# Mutating a minibinder against CobP

The target was the bifunctional adenosylcobalamin biosynthesis protein CobP from Eubacteriales.

Target sequence: MILIFGGSYNGKLNFCKEKYMVKDDEIFFCGKDNIEKLNFNKKVICGLHIFVKECVKNNISALDIIKNNADNLNDKIIICDEINSGIVPMKKEDRMWREECGQSLQFLSKHSEEVYRVFFGIPEKLK

Starting binder sequence: HDDPTPEDLAIIEEVRQLILAFREKYGEGPQYKELADMFYRFDVAGDGKETLAYVKSVIKAVN

Computed backbone of the complex, before any changes:
Amino acid sequence: MILIFGGSYNGKLNFCKEKYMVKDDEIFFCGKDNIEKLNFNKKVICGLHIFVKECVKNNISALDIIKNNADNLNDKIIICDEINSGIVPMKKEDRMWREECGQSLQFLSKHSEEVYRVFFGIPEKLK
Amino acid sequence: HDDPTPEDLAIIEEVRQLILAFREKYGEGPQYKELADMFYRFDVAGDGKETLAYVKSVIKAVN
């Protein structure tokens, strides 16, 4: 499993495409292609933070789904935003979203062979 | 999330070029690693103007 994470709009997807020669039809876009399900038929899962948001809205543990599907994720490239910027939301749902994303990134980072942090379009290999 | 404006993209690109120039001149040693952590935190916070000012001040102080 490969994890690519960082802030929004900072070049994560472009880095993934260039490094791993991934084509657009090999990418599952969370929230655009299927709102409430992960698709394990594509090489890349992009926008995992959107999947987590939809799980929180539906009172579903995204972390439990990720853990229960770890075997299906083992050969995937995961692209996820870090949700920790701007004004802290006062809504409970948005606080839960931040926490669930953080826990998911910790789990994925621990179980990935390669981890990249991207900032200002600059990839940094952490593992 | 909202798409970045053309001004935001210009600031991000200027920050990117300054960071790359710093890495090229000083390498990826412990000093760069510390600054990369700070640059990452600023990028996640989304405060491009303050990040640009900070990066410029760091580069000026080292030169």

All structures and effects were predicted by a model, and none was measured in a laboratory.

## Round 1: A36R and Y40V

The binder mutations A36R and Y40V were together predicted to be deleterious. In helix 2, A36 had rested against target F119, while Y40 had contacted target F5, G6, R117 and F119 and hydrogen-bonded to E82. The model could not place the variant reliably. Losing the aromatic ring and hydroxyl, or crowding a small site with arginine, could each have been responsible.

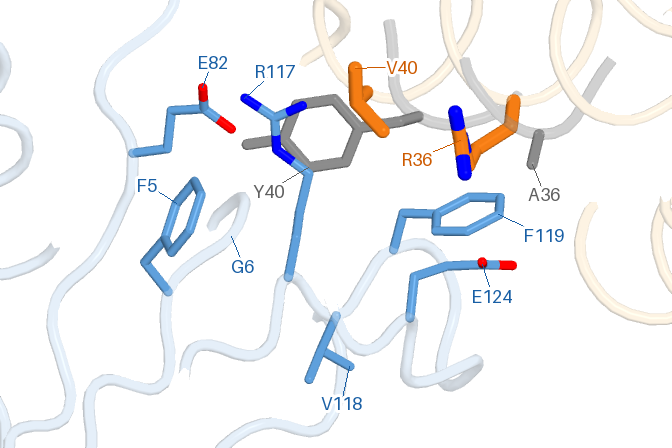
Binder Y40V and A36R (old side chains gray, new orange) with target residues in blue, including F5, E82, R117 and F119. Dashes in these pictures mark polar contacts in a single prediction; the text goes by what most predictions agree on, which may be fewer bonds.

## Round 2: H1S and I12R

With H1S and I12R, the design scored far above the start and became the parent sequence. Binder H1 had grazed target Y9, and serine made no lasting contact. In helix 1, I12 had hardly reached target F120, whereas arginine lay against that ring and hydrogen-bonded to the backbone of target Y9. Its reach and polar tip offered a plausible explanation, although the two mutations were not separated.

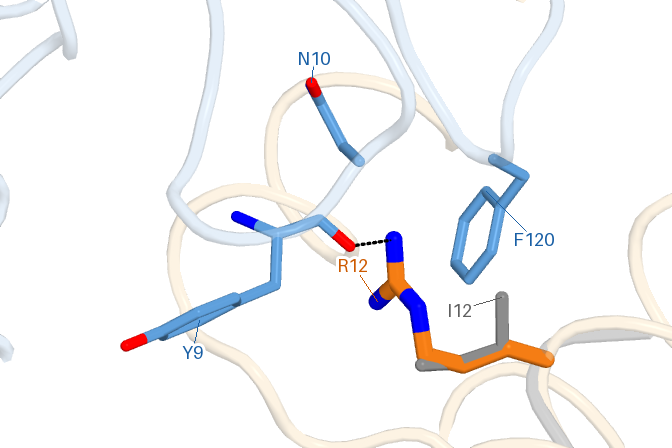
Binder I12R beside target Y9, N10 and F120.

## Round 3: R12Y

The predicted effect of R12Y was negative, so arginine stayed. Tyrosine kept the contact with target F120, added one with N10, and exchanged the hydrogen bond to the Y9 backbone for bonds to the backbones of target N10 and G121. Binder R16 also gained a bond to that G121 backbone. These apparently favorable contacts did not explain the decline.

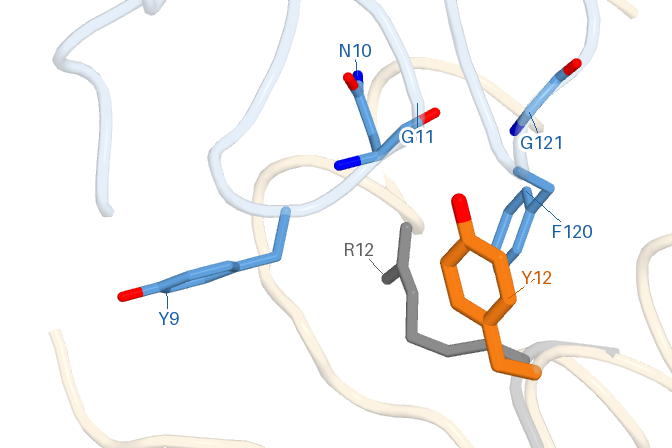
Binder R12Y near target Y9, N10, F120 and G121.

## Round 4: D3P and I19T

Together, D3P and I19T were predicted to be neutral, and the parent sequence was retained. In the binder's opening loop, proline replaced a hydrogen bond to target Y9 with packing. In helix 1, I19 had touched target F120 and I122, but the smaller threonine reached only I122, while binder F39 picked up a contact with F120. Either both mutations mattered little or their effects cancelled.

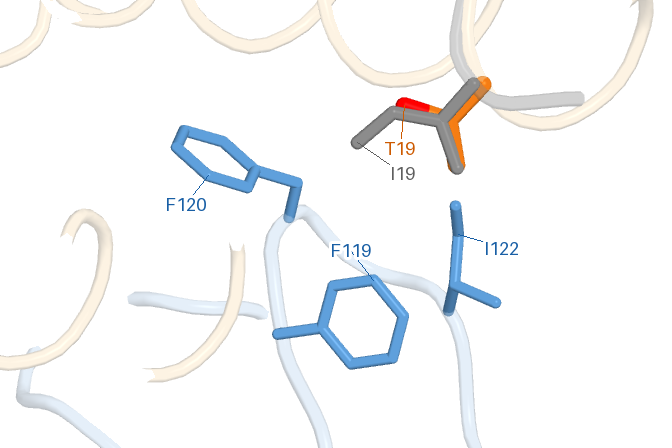
Binder I19T with target F119, F120 and I122.

## Round 5: D37M

D37M made the design less likely to bind, by the model, and was dropped. From helix 2, D37 had formed a salt bridge with target R117. Methionine still touched the arginine but could not pair with its charge, which probably accounted for the loss. A new contact between binder I19 and target F119 did not compensate.

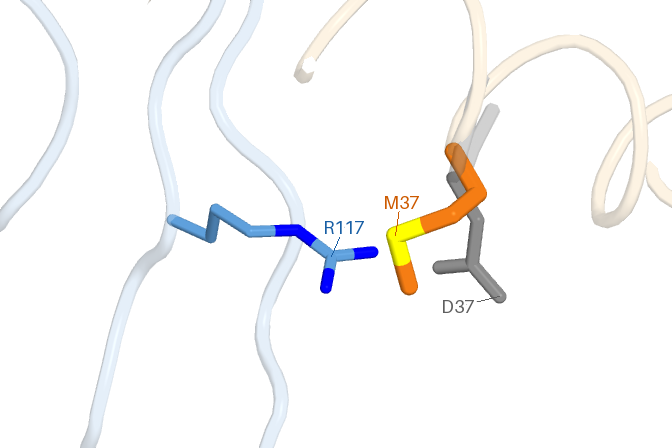
Binder D37M next to target R117.

## Round 6: D2F and R16F

The pair D2F and R16F scored far below the parent sequence and was discarded. Binder D2, in the loop, had only brushed target Y9, while R16 in helix 1 had stretched along target F120, G121 and I122. No dependable binding arrangement emerged for the variant. A rigid ring may have fitted poorly where flexible arginine had lain, but D2F could also have contributed.

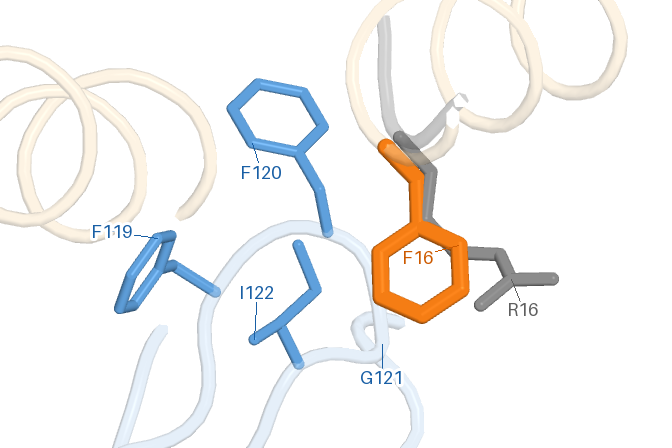
Binder R16F, overlaid on the earlier design's pose, with target F119, F120, G121 and I122.

## Round 7: D3P

On its own, D3P was predicted to be beneficial, and it entered the parent sequence. Proline again packed against target Y9 in place of the aspartate's hydrogen bond. Its ring suits aromatic surfaces and may also have stiffened the loop. Since round 4 had used the same parent, the comparison suggested that I19T had offset this gain.

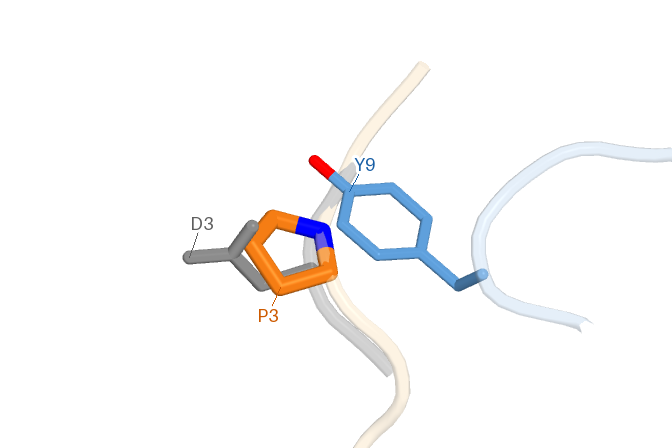
Binder D3P beside target Y9.

## Round 8: R16L

R16L had a negative predicted effect and was not kept. Arginine had spanned target F120 and I122, whereas leucine contacted only I122. Although hydrophobic like this patch, the shorter, branched side chain apparently lacked the reach to cover it.

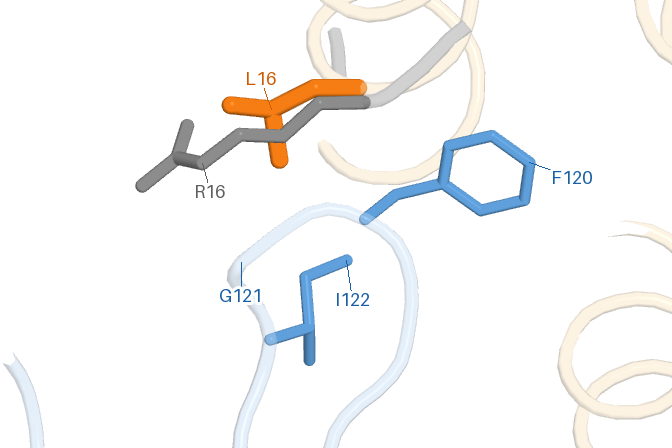
Binder R16L with target F120, G121 and I122.

## Round 9: R12I and L20M

Combining R12I with L20M was predicted to be strongly deleterious, and neither was retained. Binder R12, which in this parent lay against target F120 without the earlier hydrogen bond, gave way to an isoleucine that scarcely met the ring. Further along helix 1, methionine preserved the leucine's contact with target I122. As in round 2, the evidence pointed toward position 12 without isolating it.

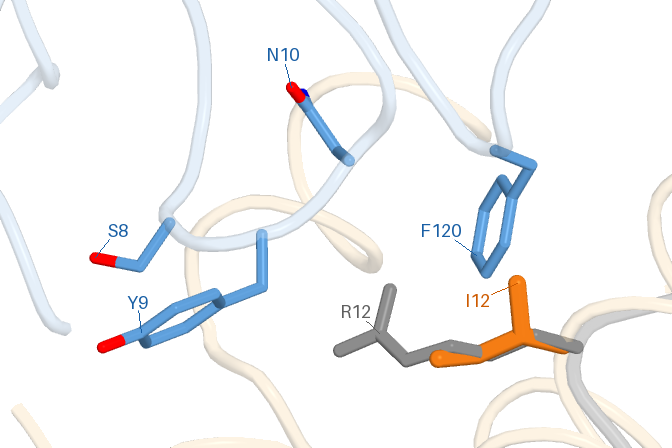
Binder R12I near target S8, Y9, N10 and F120.

## Round 10: F39S

F39S scored above the parent sequence and was carried forward. In helix 2, phenylalanine had contacted target F119, while serine touched both F119 and F120. Binder I19, meanwhile, lost its contact with F120. The smaller residue may have let this particular design settle differently against the rings, but the contacts gave no firm explanation.

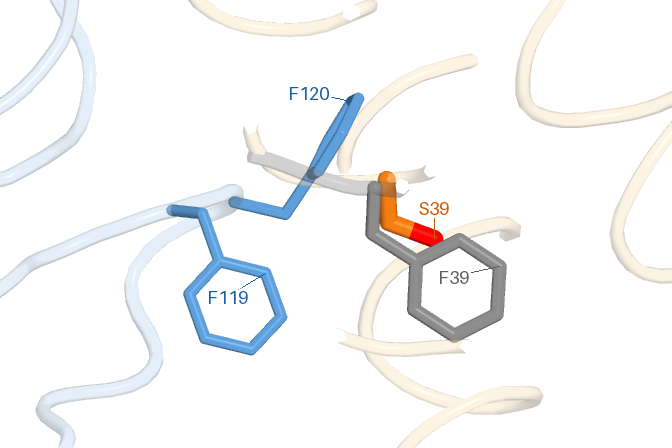
Binder F39S beside target F119 and F120.

## Round 11: G48N and T51A

The joint predicted effect of G48N and T51A was positive, and both joined the parent sequence. In helix 3, G48 had made no consistent contact, and asparagine just grazed target F120. Alanine maintained the threonine's packing against the same ring. A small nonpolar side chain may have suited that surface, and both mutations could have favored the helix, so neither could be credited alone.

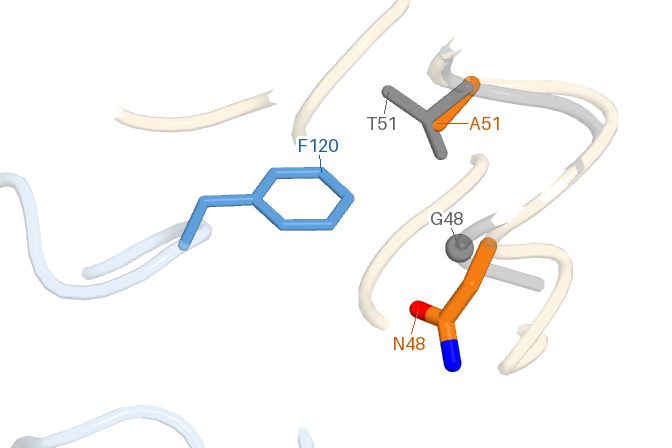
Binder T51A and G48N with target F120.

## Round 12: D37E

D37E was predicted to be neutral, so aspartate remained. The longer glutamate preserved the salt bridge with target R117. Taken with the methionine of round 5, this suggested that negative charge mattered more here than exact length.

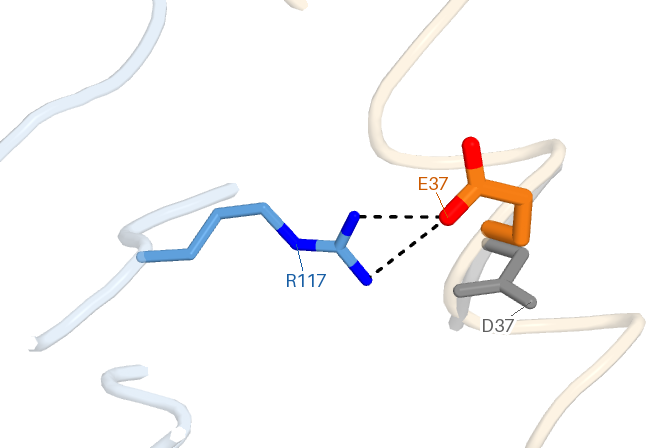
Binder D37E next to target R117.

## Round 13: D2L

D2L scored about level with the parent sequence and was not adopted. Aspartate and leucine each made only glancing contact with target Y9, consistent with a peripheral position that tolerated either chemistry.

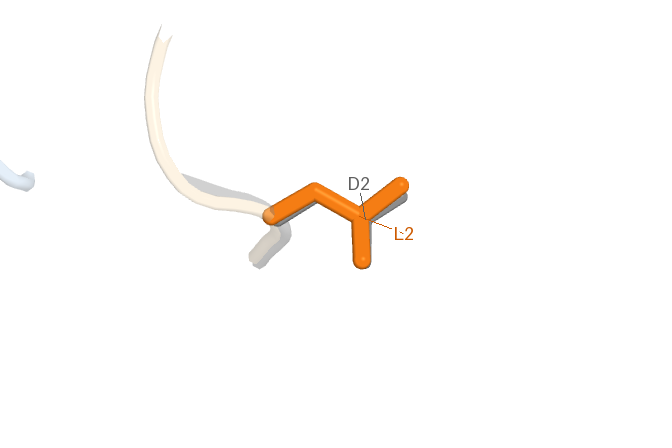
Binder D2L, with no target residue near enough to be drawn.

## Round 14: S1M and P4V

By the model, S1M with P4V made binding less likely, and the parent sequence stood. Methionine packed against target Y9, where serine had only skimmed target S8 and Y9. Valine, however, lost the contact that binder P4 had made with Y9. Losing proline's packing and rigidity may have outweighed the new terminal contact, though neither mutation was tested alone.

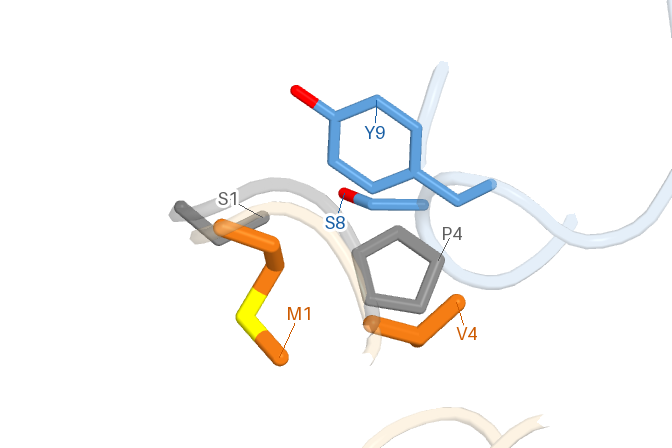
Binder S1M and P4V near target S8 and Y9.

## Round 15: R16Q

R16Q had essentially no predicted effect, and arginine was kept. Glutamine covered target F120 and I122 as arginine had, adding a hydrogen bond to the F120 backbone. Set against leucine in round 8, this implied that reaching both residues mattered more than positive charge.

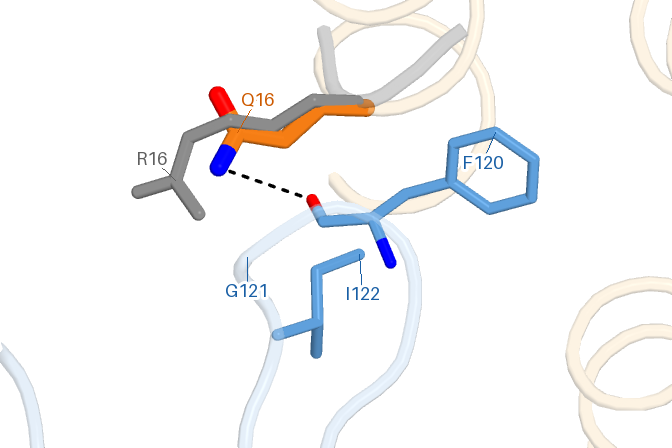
Binder R16Q with target F120, G121 and I122.

## Round 16: S39F

The reversal S39F was predicted to be neutral, leaving serine in place. Phenylalanine now touched both target F119 and F120, as serine did, and binder F42 gained a contact with F120. Serine's advantage in round 10 therefore seemed to depend on the surrounding sequence, which had since acquired G48N and T51A.

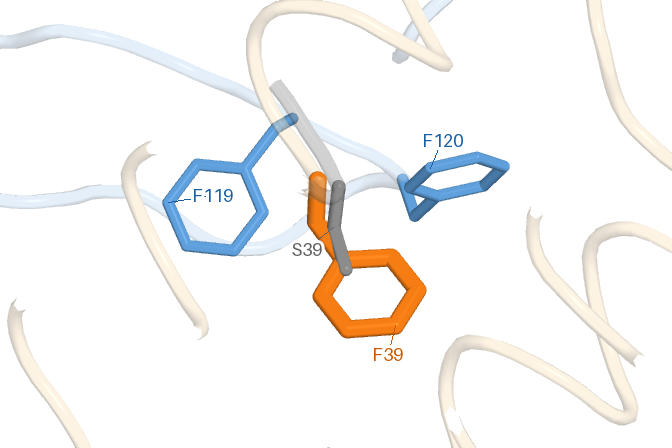
Binder S39F beside target F119 and F120.

## What the predictions favored

The best design came from round 11 and scored far above the start, with a confidently predicted interface. It carried H1S, D3P, I12R, F39S, G48N and T51A.

Final binder sequence: SDPPTPEDLAIREEVRQLILAFREKYGEGPQYKELADMSYRFDVAGDNKEALAYVKSVIKAVN

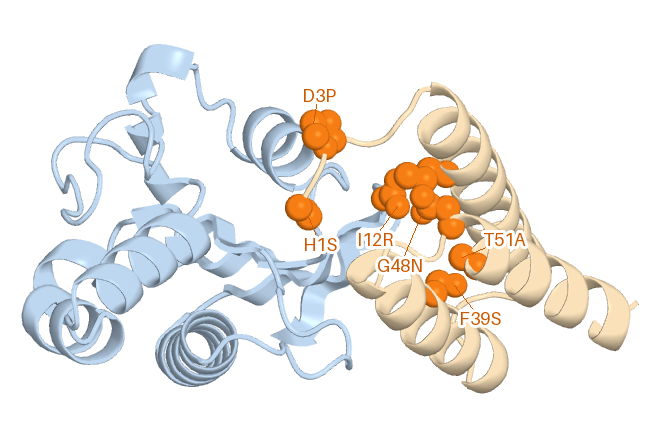
The final complex, with the target pale blue, the binder pale orange and side chains that differ from the start as orange spheres.

The predictions favored a binder that covered the hydrophobic target residues F119, F120 and I122. In binder helix 1, this meant arginine at position 12, a long, flexible arginine or glutamine at 16, and probably isoleucine at 19, with V15 and L20 adding nonpolar contacts. Binder A36, S39 and A51 met the same patch with small side chains, although position 39 also accepted phenylalanine once N48 and A51 were present.

Around that patch, the model preferred an acidic residue at binder position 37 to pair with target R117, and proline at 3, and probably 4, against target Y9. Binder Y40 hydrogen-bonded to target E82, and binder D43 to target N10 and the F120 backbone, though neither position was tested alone.

The changes to avoid, by these predictions, were tyrosine at binder position 12, leucine at 16 and loss of the charge at 37. Paired mutations also cautioned, less directly, against isoleucine at 12, phenylalanine at 16, threonine at 19, arginine at 36, and valine at 4 or 40.